The target was a MerR family transcriptional regulator from Pseudomonadota.

Target sequence: MASYGIREIAREAGCNEQTVRWYEEQGLLPPVARTGGGQRRYSERHRQHLNFLRHARELGFSLDAIRELLTLYQAPDRACAAADEIAARQLGEVRRKIQRLQRLETELARMLAACEGGRIADCRVIETLADHSHAHCLSEDHAA

Starting nanobody, numbered sequentially along the chain: EVQLVESGGGLVQAGGSLRLSCVASGITIGDSESAWYRQPPGNERDWVATIEGGSTEYADSVKGRFTVSRDNAKNTLYLQMNSLEPEDTATYYCWDSRTMIWGQGTLVTVSS

Structure prediction before any mutation:
Amino acid sequence: MASYGIREIAREAGCNEQTVRWYEEQGLLPPVARTGGGQRRYSERHRQHLNFLRHARELGFSLDAIRELLTLYQAPDRACAAADEIAARQLGEVRRKIQRLQRLETELARMLAACEGGRIADCRVIETLADHSHAHCLSEDHAA
Amino acid sequence: EVQLVESGGGLVQAGGSLRLSCVASGITIGDSESAWYRQPPGNERDWVATIEGGSTEYADSVKGRFTVSRDNAKNTLYLQMNSLEPEDTATYYCWDSRTMIWGQGTLVTVSS
């Protein structure tokens, strides 16, 4: 049965040691035993949890959503519908972000079409960015 | 809402006993993996004991003195602590794999 020290488990999970310790403090890892010398020893189950955490973070899930998914993972007798609901909420957020990026794409294309290669004082890219820093034309207020 | 609430801590003389309770609400913990941890003053939270199904495991420092158990009808995890020593002084926390949260903890103070 595989047994890892903190440096080894962090390497295997593709994160640093501080991240492993932070997940432990958040209650997101199974119990971690100590050796007789007081050092934490991690198992393959911990590696699987850390891998799950890394992948879910890469997909943009919040820690609260990941906690909920992990609790379902630990309760295999529960209905898959709960996990589907969490994923559906995340899909909705991804779709909204795509829409915002598509609006940004359209606006940048419009600015480039309007900019006829003149001086900076006449450049719509600069003009729009100066105005945009005061928060309007991409006015859906949720960041992508 | 899902909560874990620890209780049963207090002041006890060395050699004494205490029984800690952890009541889960908002979710049934069943045969899941549950654990007790403790945090001595000024130190990191340390694992104490685990129960999963019928299997138990203990940290070397408490083996033979502490017993973890649970009552599924009451959705409650227990830690029976016997032969208490001053180094057992800590805030005790429970954890369960179906909640993955910490409670507020219950303070155990063992005086010599």

All structures were computer models, and all binding outcomes were predicted from them rather than measured.

The first variant carried M100W in CDR3, where methionine lay against the target's Leu28, Arg67, Leu70 and Thr71. When it was introduced, the complex was predicted to be tighter, and the variant became the incumbent, the best design so far. Tryptophan kept those contacts and a backbone hydrogen bond to Arg67 while also reaching Leu29, His49 and Gln74. Its broad ring probably filled this leucine-rich site more completely.

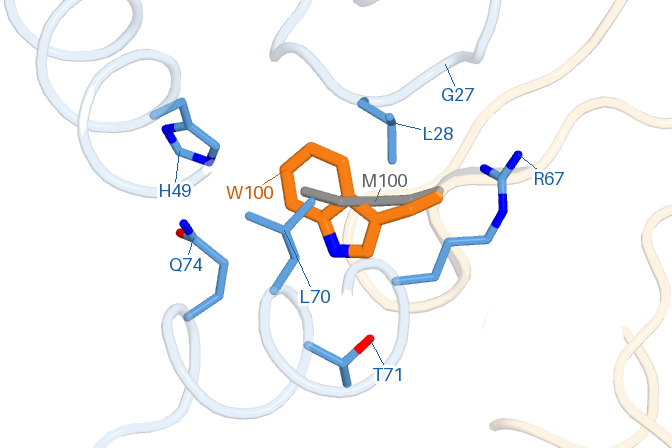
M100W beside target Leu28, His49 and Leu70, with the old side chain gray, the new one orange and target residues blue. In every panel, a dashed line is a polar contact in that particular model; the text follows the consensus of the predictions, so the two can differ.

Next, E33A/W100F was examined, replacing that tryptophan and a CDR1 glutamate that touched the target's Pro31 and formed a salt bridge with its Arg45. Predicted binding was diminished. Alanine made no lasting contact, and phenylalanine lost packing against Leu29, Arg67 and Thr71. Either loss could have been responsible.

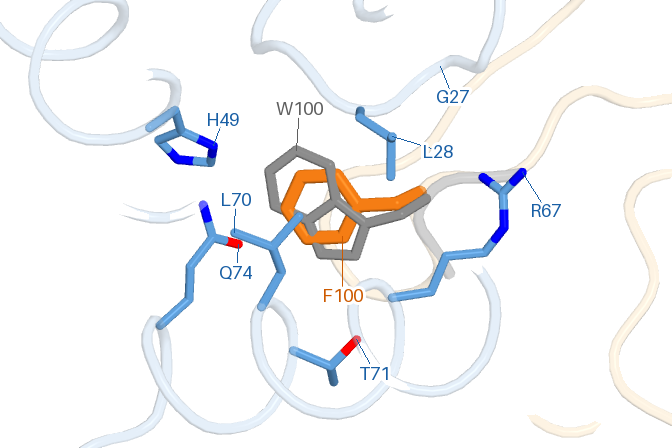
W100F among target Leu28, His49, Leu70 and Gln74.

I101Y altered a CDR3 isoleucine that rested on the target's Arg67. Introducing it sharply decreased predicted affinity, and no reliable binding mode emerged. The larger ring may not have fitted there.

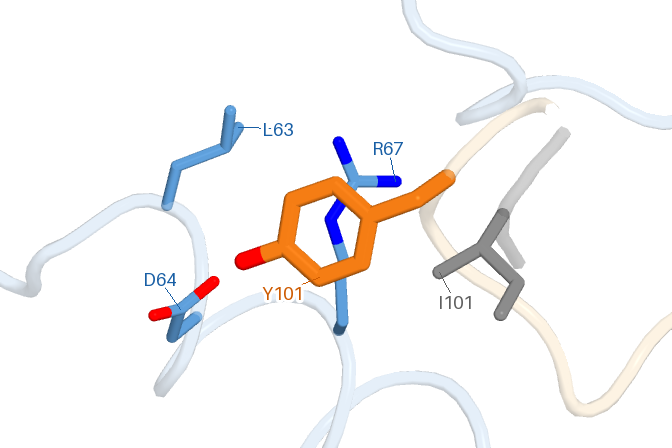
I101Y laid onto the incumbent's pose, near target Leu63, Asp64 and Arg67.

S97Y/R98N changed a CDR3 serine that grazed the target's Thr71 and an arginine whose backbone hydrogen-bonded to the same residue. The variant's affinity was estimated to be far lower than the incumbent's. Without a dependable model of the complex, neither mutation could be singled out.

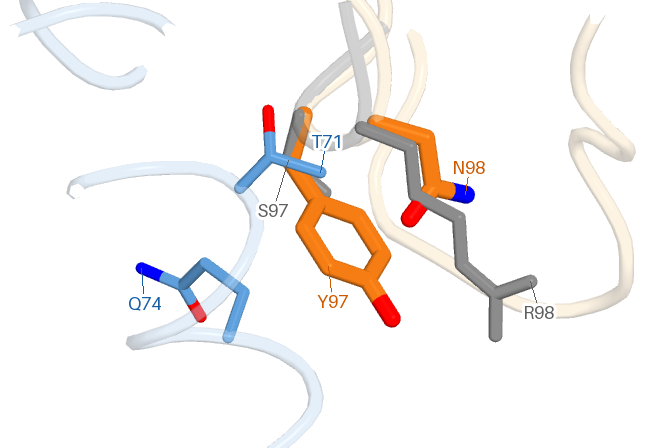
S97Y/R98N near target Thr71 and Gln74.

E52D/R98T/W100I/I101Y combined a change in CDR2, where Glu52 brushed the target's Arg45, with changes to three CDR3 residues that engaged its Arg67 or Thr71. Introducing them was expected to lower binding greatly, and the nanobody could not be placed with confidence. I101Y had already been harmful alone, and losing the tryptophan probably added to the damage.

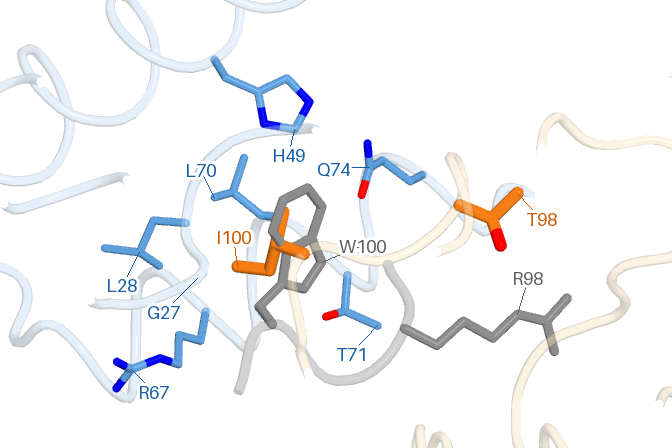
W100I and R98T, with target Leu28, Arg67, Leu70 and Thr71.

T99V replaced a hydroxyl with a methyl group at a CDR3 position that only skimmed the target's Arg67 and Thr71. The modelled interface was plausibly much less stable, with no convincing pose. Such marginal contacts did not explain so large an effect.

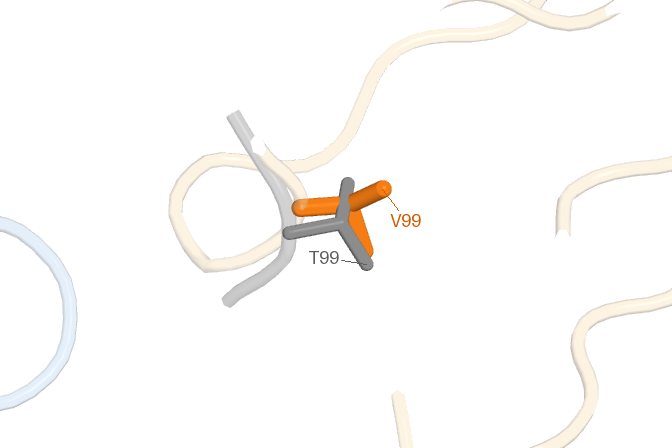
T99V laid onto the incumbent's pose, with no target residue close enough to be drawn.

E33Q/S97T/R98K/I101S changed the binder's partner for target Arg45, two residues beside target Thr71, and the isoleucine on target Arg67. When these mutations were introduced, the predicted complex was far weaker and its geometry uncertain. Loss of the glutamate's charge or the isoleucine's nonpolar surface may have contributed.

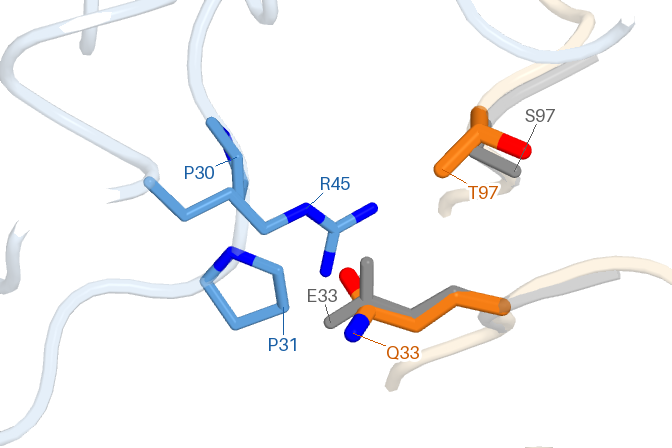
E33Q and S97T laid onto the incumbent's pose, with target Pro30, Pro31 and Arg45.

I29L/T50I/E52R/G54S was then examined. In CDR2, Thr50 and Glu52 lightly touched the target's Pro31 and Arg45, respectively, while Gly54, like Ile29 in CDR1, had no persistent contact. Predicted binding was enhanced, and this variant became the incumbent. Ile50 packed against Pro31, a good nonpolar match, whereas Arg52 brought a like charge near Arg45, and Leu29 and Ser54 stayed clear of the target.

Elsewhere, binder Trp47 traded its contact with target Ala33 for a hydrogen bond to the Val32 backbone, and Trp100 reached target Pro30. Binder Tyr37 lost target Pro31, and Glu44 lost a salt bridge to target Arg34. Better packing may have outweighed the less favorable charges, but no mutation was tested alone.

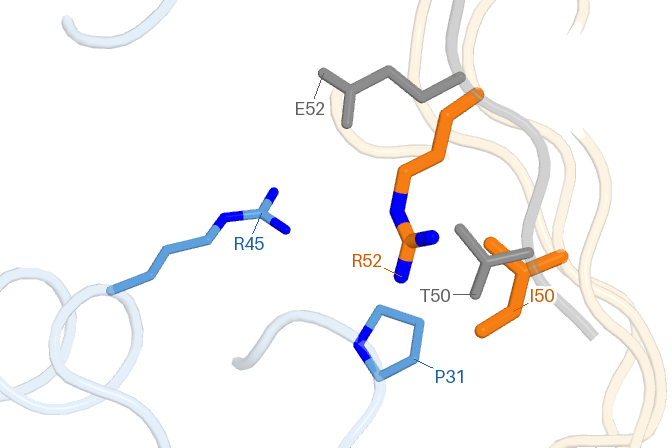
T50I and E52R beside target Pro31 and Arg45.

R98Y/T99V changed the arginine whose backbone bonded to target Thr71 and its lightly contacting neighbor. Introducing the pair increased predicted affinity, and both mutations were carried forward. Tyr98 kept the hydrogen bond and laid its ring against the target's Thr71 and Ala75, while Val99 remained peripheral. Contact with target Pro31 was regained by binder Tyr37 and lost by Glu33. The ring's packing was a likely source of the gain, though it was not isolated. T99V had been damaging alone in an earlier incumbent, so its effect apparently depended on context.

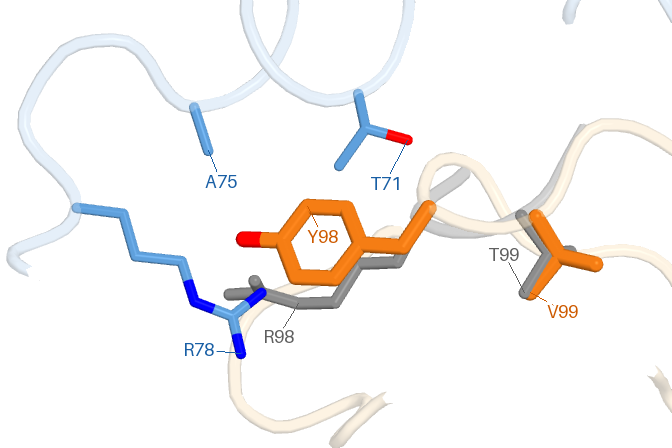
R98Y/T99V near target Thr71, Ala75 and Arg78.

D31P/I50E/S97A/Y98Q replaced a CDR1 aspartate with no steady contact, the isoleucine on target Pro31, a serine skirting target Thr71 and Gln74, and the new tyrosine. Affinity was estimated to be far below the incumbent's, and no trustworthy pose was found. Polar side chains at 50 and 98 may have spoiled packing, and proline could have distorted CDR1.

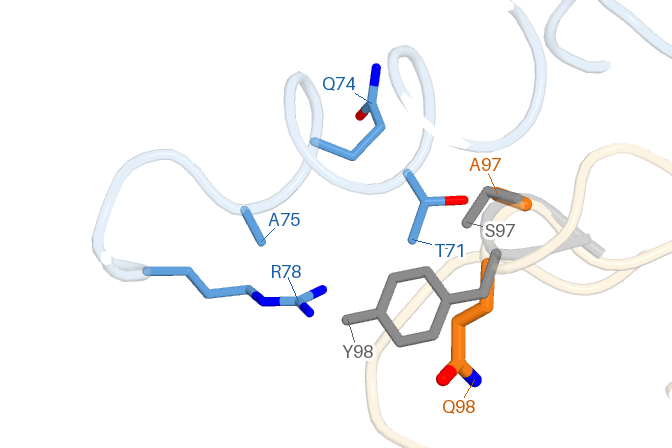
Y98Q and S97A near target Thr71, Gln74, Ala75 and Arg78.

S97G/V99I altered two CDR3 residues at the fringe of the interface, both near target Thr71. Introducing them was expected to lower binding. The new residues also made only glancing contact, but binder Trp100 and Ile101 both stopped packing against target Arg67. A more flexible glycine or bulkier isoleucine may have shifted the loop.

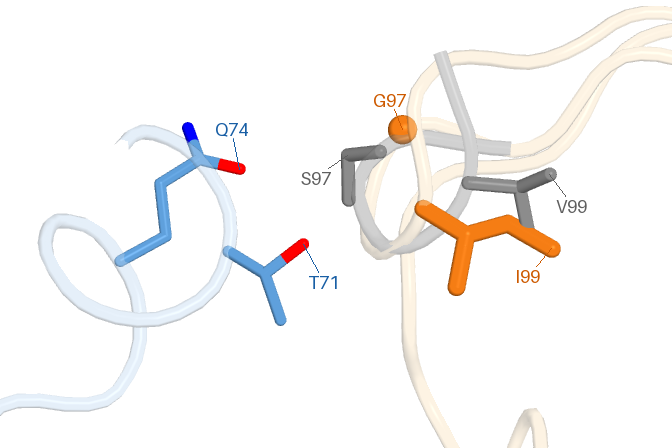
S97G/V99I near target Thr71 and Gln74.

T28Q lengthened a CDR1 residue that just reached the target's Arg78. The modelled interface was plausibly as stable as before, so the incumbent stayed. Gln28 grazed target Cys80, and binder Asp31 gained a salt bridge to Arg78, which was perhaps too exposed to water to add much.

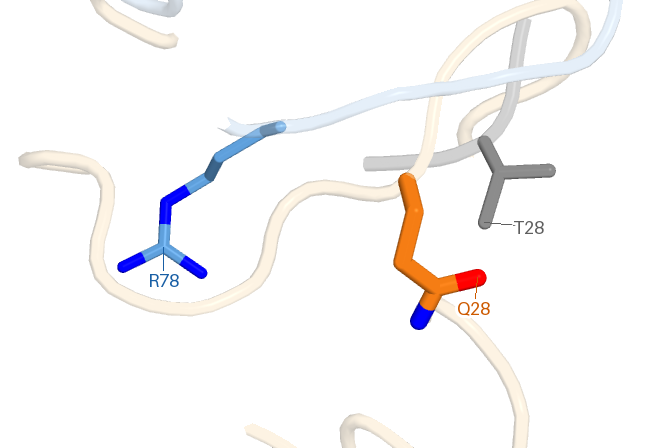
T28Q near target Arg78.

E57T/Y98V replaced a CDR2 glutamate without lasting target contact and the tyrosine lying on target Thr71 and Ala75. When it was introduced, the predicted complex was weaker. Thr57 made no steady contact either. Val98 kept the backbone hydrogen bond but lost the ring's packing, and binder Tyr37 left target Pro31. This suggested that the ring mattered, although E57T could not be excluded.

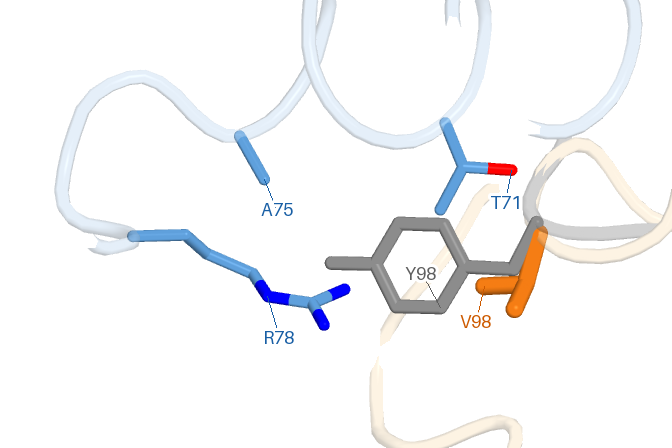
Y98V near target Thr71, Ala75 and Arg78.

E33A/Y98T was examined next, changing the same tyrosine and the glutamate paired with target Arg45. Predicted binding was greatly diminished, leaving no credible pose. Losing a salt bridge and an aromatic contact together was a plausible cause.

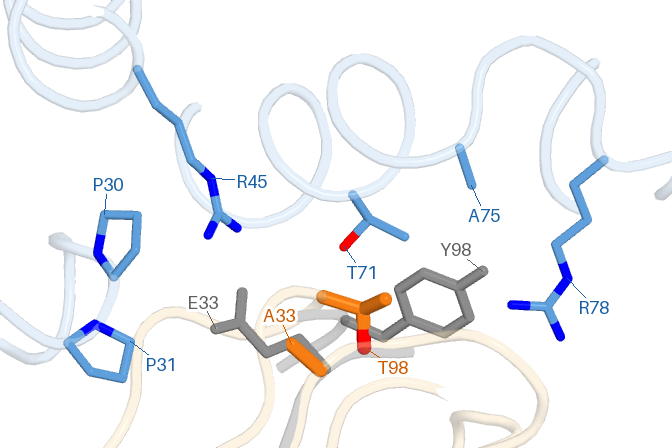
E33A/Y98T laid onto the incumbent's pose, with target Arg45, Thr71 and Ala75.

E33F changed only the glutamate that bridged to target Arg45. Introducing it steeply decreased predicted affinity, and the binding mode became uncertain. Every variant that removed this negative charge had fared worse, suggesting that the salt bridge was important, although the ring's bulk may also have interfered here.

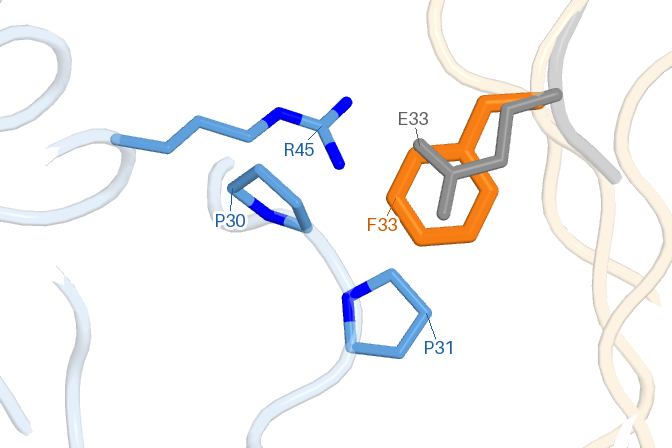
E33F laid onto the incumbent's pose, near target Pro30, Pro31 and Arg45.

The best design therefore carried I29L/T50I/E52R/G54S/R98Y/T99V/M100W. It was predicted to bind far better than the starting nanobody, with moderate confidence in the modelled interface.

Final sequence: EVQLVESGGGLVQAGGSLRLSCVASGITLGDSESAWYRQPPGNERDWVAIIRGSSTEYADSVKGRFTVSRDNAKNTLYLQMNSLEPEDTATYYCWDSYVWIWGQGTLVTVSS

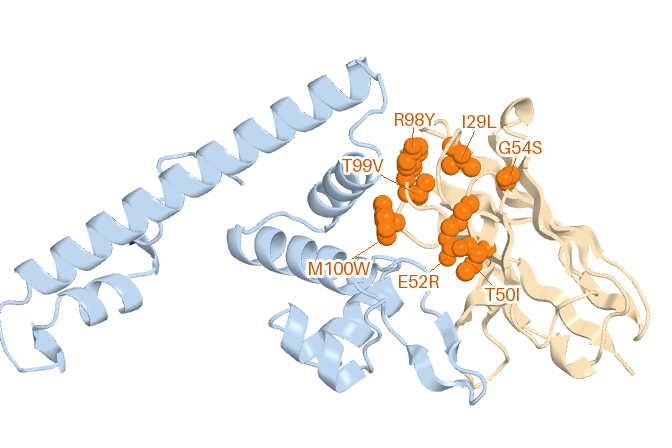
The final complex, with the target pale blue, the binder pale orange and side chains that differ from the start as orange spheres.

The predictions favored large aromatic side chains in CDR3, most clearly tryptophan at 100 against the target's Leu28, His49 and Leu70, and probably tyrosine at 98 against its Thr71 and Ala75. They also favored isoleucine at 101 on target Arg67 and glutamate at 33 opposite target Arg45. Nonpolar packing surrounded target Pro31, supplied by binder Tyr37, Trp47, Ile50 and Trp95. Framework residues that were never varied completed the interface: Glu44 paired with target Arg21 and Arg40, Asp46 paired with target Arg34, and Trp102 bonded to the backbone of target Glu25.

The predictions argued against neutralizing position 33, shrinking the ring at 100, replacing Tyr98 with a small residue or placing tyrosine at 101. They also suggested caution at 97 and 99, where even slight changes accompanied weaker predicted binding despite little direct contact with the target.